Researcher: The target is 6,7-dimethyl-8-ribityllumazine synthase from unclassified Euryarchaeota: MNVVFVASEFNAPIPDRMVEAARAKAKALGVRVVDVVRVPGAWEIPLALRTILARKEVDAAVAIGAIVTGETKHDELIASAVARELMHLQREFGKPIGLGITGPRMTWTQAEARVKNAARAVESVVRMARASRAPRGRPSRRPRRGPK

The starting nanobody, numbered sequentially along its chain, is: EVQLLESGGGLVQAGDSLRLSCAASGRTTGNYVVGWFRQAPGKEREFVAAIYWQGGYPYYADSVKGRFTISRDNAKNTVYLQMNSLKPEDTAIYYCAAGKIYMSSSVYRDDKYKYWGQGTQVTVSS

The predicted pose of the binder on its target:
């Protein structure tokens, strides 16, 4: 399985710590990180992702960034727009994108405390990519089949 | 206003260690970085190491990784550069610098640091 990280730079060193945590998780799961693409801020992540997800060898991606209240007054605008575009990109390419972006409505200290969310995003995207590959029975059309 | 005062330079032999100190006066908050640059005769000034004041996250040039360690002491407002396994090519004037830096790539750029010390000479003989 080949994964790419797209990581913003803004609010350093938080995204750098997030990339370190994500790399460690990918190694622990036996997943190949084929590239880490750096962009200025979270706003630039969807464009870079679109280019990367078009590559046939890329199975999944993780978006990594720190959106902190107070440095830009548009943290909610950025977070909402990026999240919506990530959902569209997953549908467009049929490839999972892990959400390793912190915010909105976070202080610097809160974002710094959540660096390990990037590792959780790697685990989630790996589980999604493996579930999509596994041949299995198809009860998912009926919500009541196998529910508890 | 931030003022920076370096100390600890000197003449040593290859394989020796030195510790540089950079005492900072004034207030630093948020994304302040304190770092070290060096300039050898006839060469461009180059990045050595830097540390974010809040959280203590360090950055290193590839040429010094594993040999140099940057650290901070909040109580003394001082940043240290522990230089081990010194080589003749480490000979340079070492400058302490500080700036408020939000972008990871900017940590390595001397034009992003607003405050500079006067430098301390490190000479490594072989």
């Amino acid at each position: 399985m080949n994964v790419v990280f797209v990581a913003s730079e803004f609010n350093a060193p938080i995204p750098d710590r997030m990339v370190e945590a994500a790399r460690a998780k990918a190694k622990a799961l036996g997943v190949r990180v084929v590239d880490v693409v750096r962009v200025p801020g979270a706003w630039e992540i969807p464009l870079a992702l679109r280019t990367i997800l078009a590559r046939k060898e890329v199975d999944a991606a993780v978006a990594i960034g720190a959106i902190v209240t107070g440095e830009t007054k548009h943290d909610e605008l950025i977070a909402s727009a990026v999240a919506r575009e990530l959902m569209h990109l997953q549908r467009e390419f049929g490839k999972p994108i892990g959400l390793g972006i912190t915010g909105p409505r976070m202080t610097w200290t809160q974002a710094e405390a959540r660096v390990k969310n990037a590792a959780r995003a790697v685990e989630s995207v790996v589980r999604m990519a493996r579930a999509s590959r596994a041949p299995r029975g198809r009860p998912s059309r009926r919500p009541r089949r196998g529910p508890k | 206003e931030v003022q920076l005062l370096e100390s600890g330079g000197g003449l040593v032999q290859a394989g020796d260690s030195l510790r540089l100190s950079c005492a900072a006066s004034g207030r630093t908050t948020g994304n302040y970085v304190v770092g070290w640059f060096r300039q050898a005769p006839g060469k461009e000034r180059e990045f050595v190491a830097a540390i974010y004041w809040q959280g203590g996250y360090p950055y290193y040039a590839d040429s010094v990784k594993g040999r140099f360690t940057i650290s901070r002491d909040n109580a003394k407002n001082t940043v240290y550069l522990q230089m081990n396994s010194l080589k003749p090519e480490d000979t340079a004037i070492y400058y302490c610098a500080a700036g408020k830096i939000y972008m990871s790539s900017s940590v390595y750029r001397d034009d992003k640091y607003k405050y500079w010390g006067q430098g301390t000479q490190v000479t490594v003989s072989s």

Modeller: All structures and binding outcomes here are computed and would need confirming by experiment.

Researcher: True or false: Asn31Asp/Tyr52Arg/Gly55Ser would cost the binder some binding.

Modeller: True, predicted binding falls sharply. Originally, binder Asn31 hydrogen-bonds to the target's Ala12 backbone and touches its Trp108. Binder Tyr52 rests on target Ala12 and Pro13, and binder Gly55's backbone bonds to target Arg17. The candidate has no reliable pose, so the cause is unclear. The starting design remains the reference.

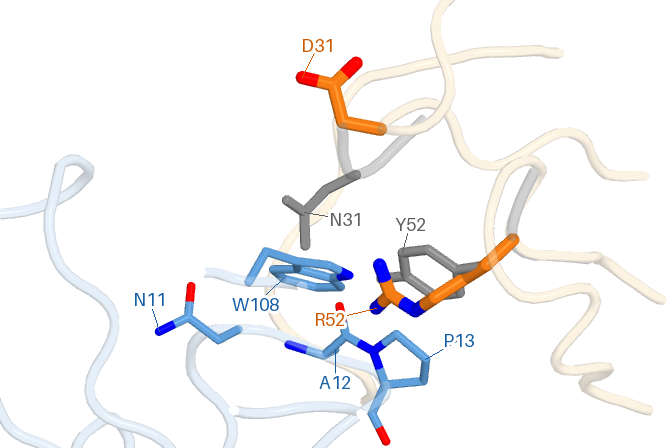
Asn31Asp/Tyr52Arg overlaid on the earlier pose, with old side chains gray, new ones orange, and target Ala12, Pro13 and Trp108 blue. Here and below, any dashes link polar atoms that lie close in one sampled model; the text counts only contacts that most of the models share.

Researcher: How does Gly30Tyr/Asn31His/Met103Tyr alter recognition of the target?

Modeller: Predicted recognition improves, and this becomes the reference. In the binder's CDR1, Tyr30 reaches target Trp108 where glycine had no steady contact. Binder His31 also touches Trp108 and hydrogen-bonds to target Glu71, which binder Tyr102 releases. In CDR3, Tyr103 covers target Glu9, Phe10 and Pro40 as methionine did, and Ser104 gains a hydrogen bond to target Arg38. Added aromatic packing may help, but no single edit can be credited.

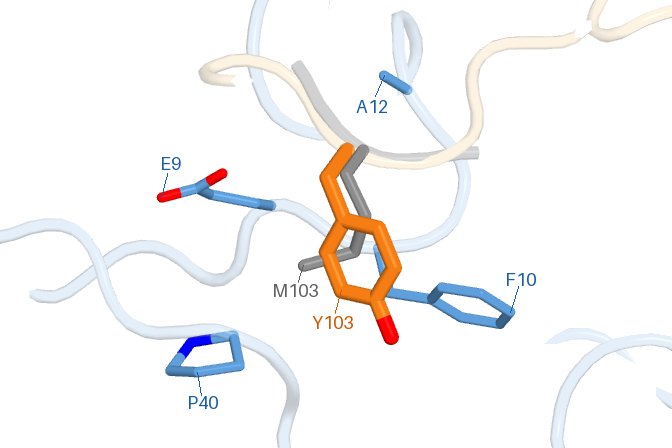
Met103Tyr beside target Glu9, Phe10 and Pro40.

Researcher: Label Ser104Asn as gain, loss or neutral for binding.

Modeller: A predicted loss. The binder's serine hydrogen-bonds to both Asp16 and Arg38 of the target. Asparagine keeps only the Asp16 bond, suggesting that a short hydroxyl fits better between these charges than a longer amide.

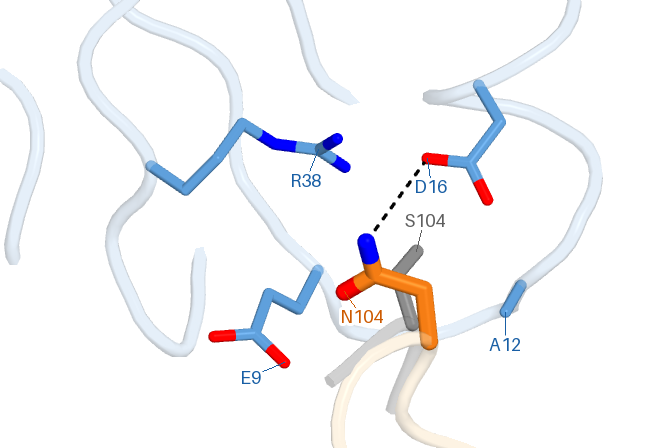
Ser104Asn among target Glu9, Asp16 and Arg38.

Researcher: Is binding worse or better with Tyr30Trp/Tyr103Arg/Ser105Asp?

Modeller: Worse, as modelled. Binder positions 30 and 103 keep their partners, but Asp105 replaces serine's side-chain hydrogen bond to target Glu9 with a nearby negative charge. Binder Ser104 also loses its bond to target Arg38, while gaining a backbone bond to Glu9. Repulsion is a plausible cause, though not isolated.

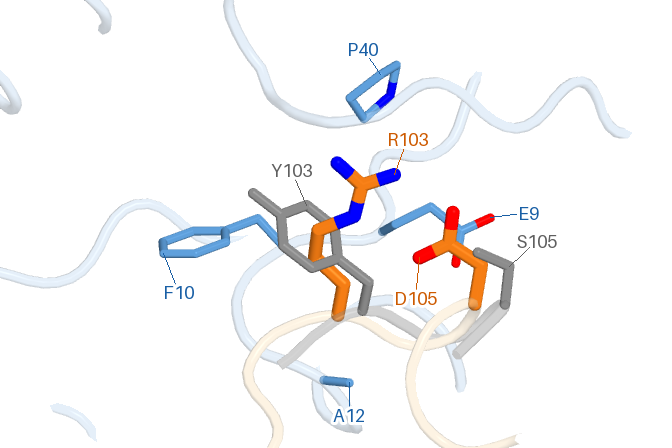
Tyr103Arg/Ser105Asp near target Glu9, Phe10 and Pro40.

Researcher: Will the target be bound less tightly after Tyr52Leu/Tyr103Gln/Ser104Arg?

Modeller: Yes, far less tightly, by prediction. The binder gives up two packing rings and puts a long cation where serine bridged target Asp16 and Arg38. No dependable pose emerges to show which matters most.

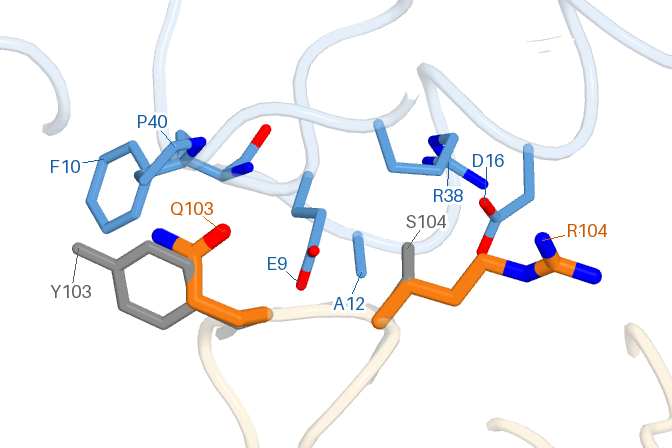
Tyr103Gln/Ser104Arg overlaid on the earlier pose, near target Phe10, Asp16 and Arg38.

Researcher: In your opinion, does Tyr30Asn/Tyr102Met/Tyr103Phe push affinity up or down?

Modeller: Neither direction, the prediction suggests, so the reference stands. Binder Asn30 still touches target Trp108, and binder Phe103 keeps tyrosine's partners. Binder Met102 still lies against target Phe10 and bonds to Asn11 and Ala12. Those bonds join backbones, which may explain why another side chain can serve.

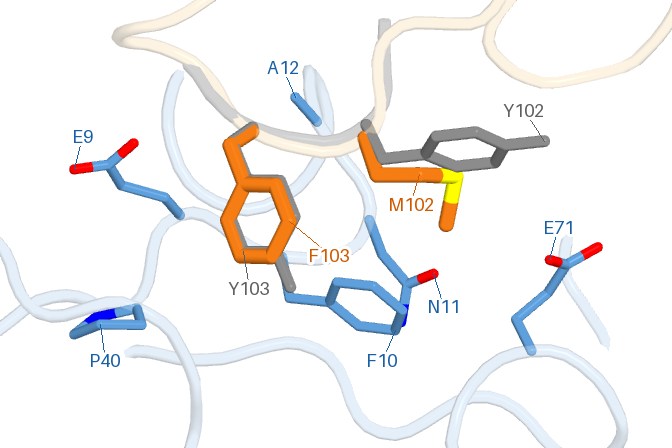
Tyr102Met/Tyr103Phe beside target Phe10, Asn11, Ala12 and Pro40.

Researcher: True or false: Tyr30Gln/Tyr52Asp/Tyr59His would weaken binding.

Modeller: True, the predicted loss is large, with no trustworthy pose. In the reference, these tyrosines meet target Trp108, the Ala12 and Pro13 pair, and Asp16, respectively. Burying aspartate against that nonpolar pair could be costly, but the other edits may contribute.

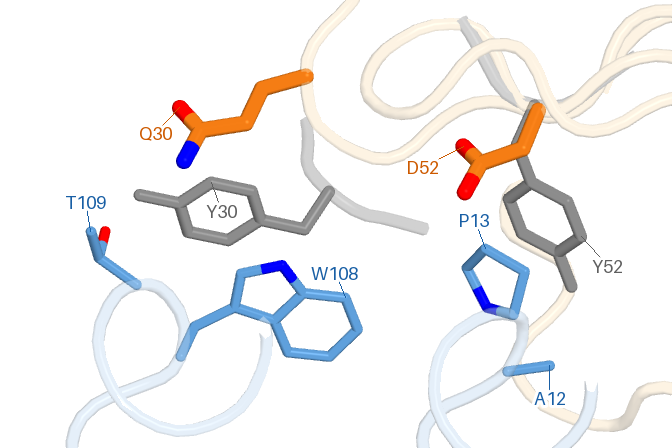
Tyr30Gln/Tyr52Asp overlaid on the earlier pose, near target Ala12, Pro13 and Trp108.

Researcher: What does Tyr57Leu do to recognition?

Modeller: Modelled recognition worsens greatly. Tyr57, in the binder's CDR2, lies across Pro13, Asp16 and Arg17 on a target helix, and leucine no longer reaches Arg17. Binder Tyr59 also loses packing against target Asp16, and binder Ser104 loses target Glu9 and Arg38. The broad ring probably helps seat the surrounding interface.

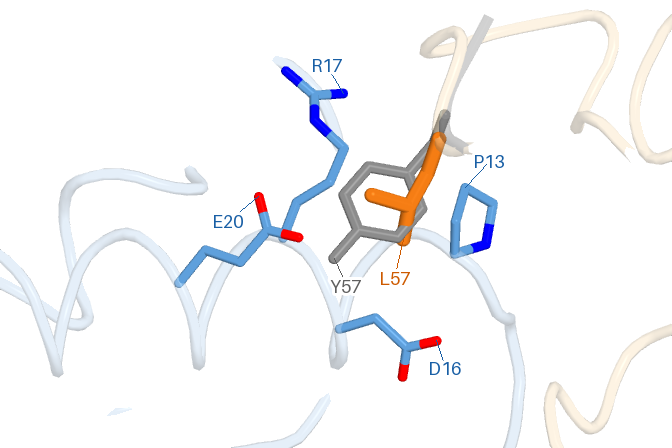
Tyr57Leu beside target Pro13, Asp16, Arg17 and Glu20.

Researcher: Is His31Asn/Tyr57Gly/Tyr103Gly a gain, a loss or neutral?

Modeller: A large computed loss, and the binder cannot be placed reliably. The glycines strip away rings that covered the target's helix and its Phe10 patch, and may loosen the binder's loops. The histidine that bonded to target Glu71 goes too, so the effects cannot be separated.

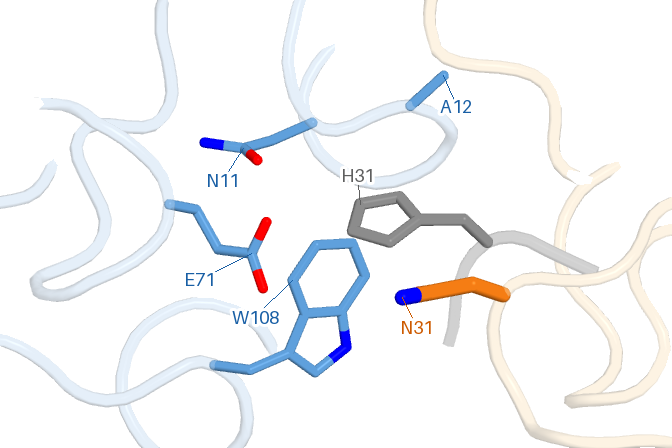
His31Asn overlaid on the earlier pose, near target Glu71 and Trp108.

Researcher: Is binding better or worse with Tyr52Arg alone?

Modeller: Much worse in the prediction, with no credible pose. Target Ala12 and Pro13 offer a small nonpolar surface, which presumably suits a ring better than a long, charged side chain.

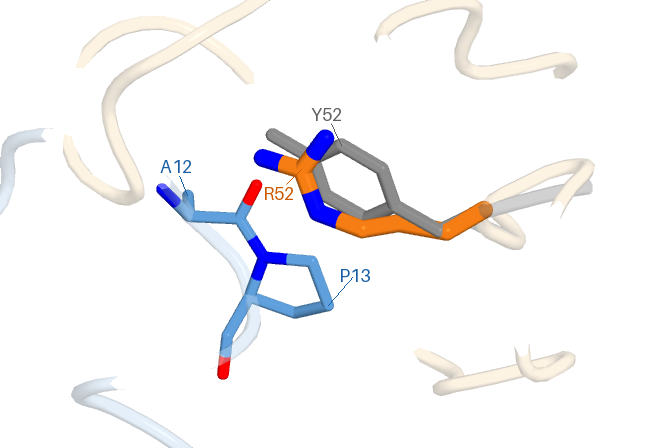
Tyr52Arg overlaid on the earlier pose, beside target Ala12 and Pro13.

Researcher: Will the target be held less tightly after Tyr57Phe/Tyr102Trp/Ser104Gly?

Modeller: Yes, a weaker hold is expected. Binder Phe57 and Trp102 keep the tyrosines' contacts, but Gly104 only grazes the target, without serine's bonds to target Asp16 and Arg38. The missing serine hydroxyl is a likely cause, though the edits come together.

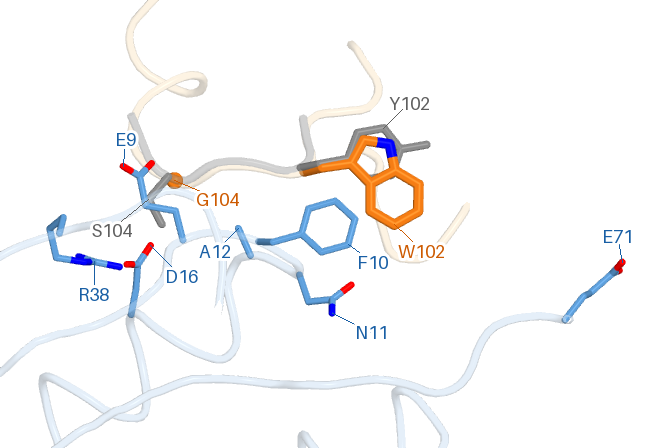
Tyr102Trp/Ser104Gly near target Phe10, Asp16 and Arg38.

Researcher: Would you say Tyr52Trp moves affinity up or down?

Modeller: Predicted affinity goes far down. Tryptophan still meets target Ala12 and Pro13, but binder Tyr59 loses packing against target Asp16, and binder Ser104 loses target Glu9 and Arg38. The bulkier ring may nudge the binder out of position.

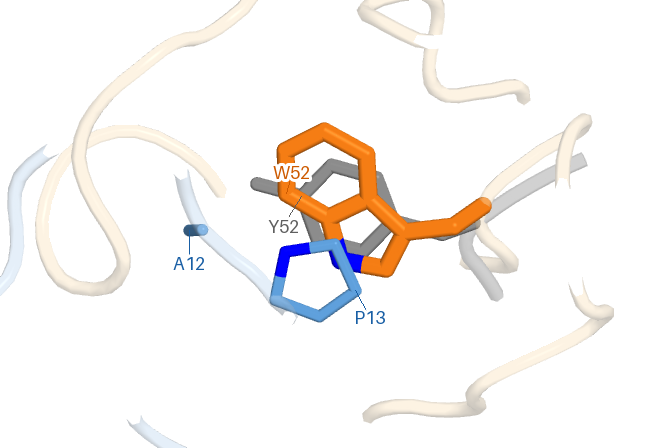
Tyr52Trp beside target Ala12 and Pro13.

Researcher: True or false: Tyr30Trp/Tyr52Phe/Tyr103Arg would cost some binding.

Modeller: True, modelled binding drops. Binder Phe52 keeps tyrosine's contacts, but Trp30 has no steady hold on target Trp108. Binder Arg103 loses target Pro40, and binder His31 loses its bond to target Glu71.

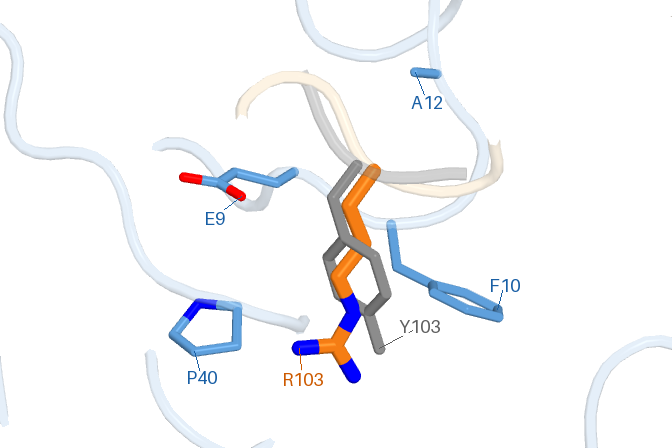
Tyr103Arg beside target Glu9, Phe10 and Pro40.

Researcher: How does Tyr103Ile change recognition?

Modeller: It is predicted to worsen sharply. Isoleucine touches target Glu9 but neither Phe10 nor Pro40, and binder His31 again loses its bond to target Glu71. Hydrophobicity alone seems insufficient: a short, branched side chain fails to span the patch that methionine, phenylalanine and tyrosine cover.

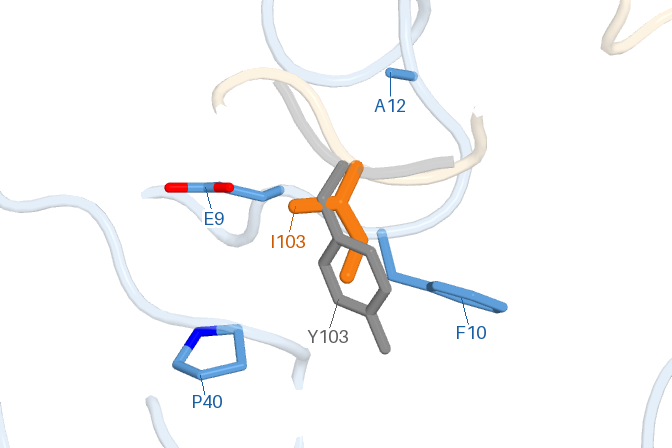
Tyr103Ile beside target Glu9, Phe10 and Pro40.

Researcher: Label Tyr52Phe alone as gain, loss or neutral.

Modeller: A predicted gain, and this candidate becomes the reference. Both rings sit on target Ala12 and Pro13, so the contacts do not explain it, though shedding a hydroxyl may suit that nonpolar surface. The result suggests that the loss with Tyr30Trp/Tyr52Phe/Tyr103Arg stems from one or both of the other edits.

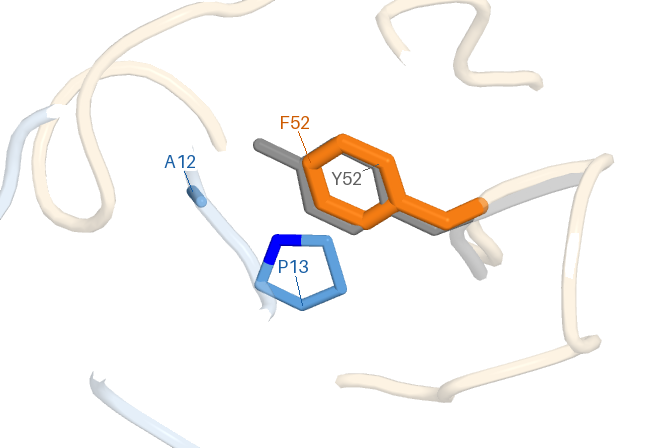
Tyr52Phe beside target Ala12 and Pro13.

Researcher: Is binding worse or better with Ser104Asp?

Modeller: Far worse, as computed. The binder takes a different pose, where Asp104 forms salt bridges with target Arg23 and Arg38 and backbone bonds with target Asp35 and Val36. Serine's original site lies beside target Glu9 and Asp16, which probably repel another acid.

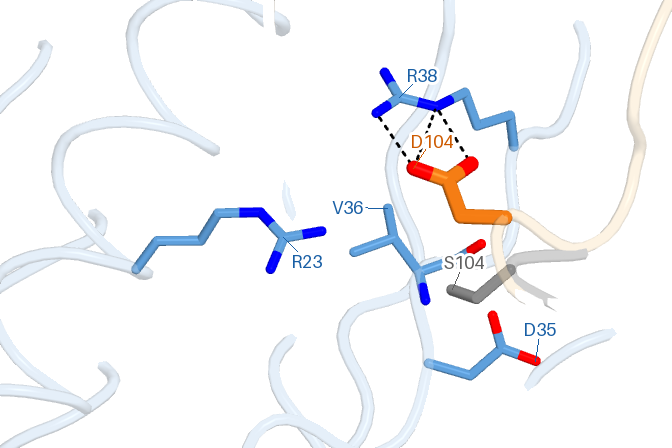
Ser104Asp with the old binder overlaid on the new pose, near target Arg23, Asp35, Val36 and Arg38.

Researcher: Which design is best overall?

Modeller: The one carrying Gly30Tyr/Asn31His/Tyr52Phe/Met103Tyr, which has a confidently modelled interface and is predicted to bind far better than the start: EVQLLESGGGLVQAGDSLRLSCAASGRTTYHYVVGWFRQAPGKEREFVAAIFWQGGYPYYADSVKGRFTISRDNAKNTVYLQMNSLKPEDTAIYYCAAGKIYYSSSVYRDDKYKYWGQGTQVTVSS

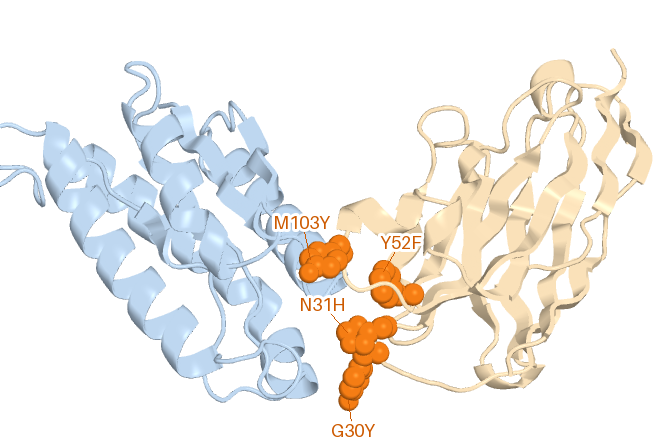
The final complex, with the target pale blue, the binder pale orange and side chains changed from the start as orange spheres.

Researcher: What does this target want from a binder?

Modeller: The predictions favor rings over its exposed patches and small hydroxyls beside its acids. In CDR2, that means Phe52 on target Ala12 and Pro13, Tyr57 along the target helix from Pro13 to Glu20, and Tyr59 bonding to target Asp16.

In CDR3, they favor tyrosine, or perhaps phenylalanine, at 103 to span target Glu9, Phe10 and Pro40. Binder Ser104 bridges target Asp16 and Arg38, while binder Ser105 bonds to target Glu9. In CDR1, Tyr30 and His31 meet target Trp108, with histidine also bonding to target Glu71. Binder positions 30 and 102 appear more tolerant, though that evidence comes from combined edits.

On the binder, the predictions argue against charge or extra bulk at 52, shorter aliphatic side chains at 57 and 103, replacing Ser104, and probably an acid at 105.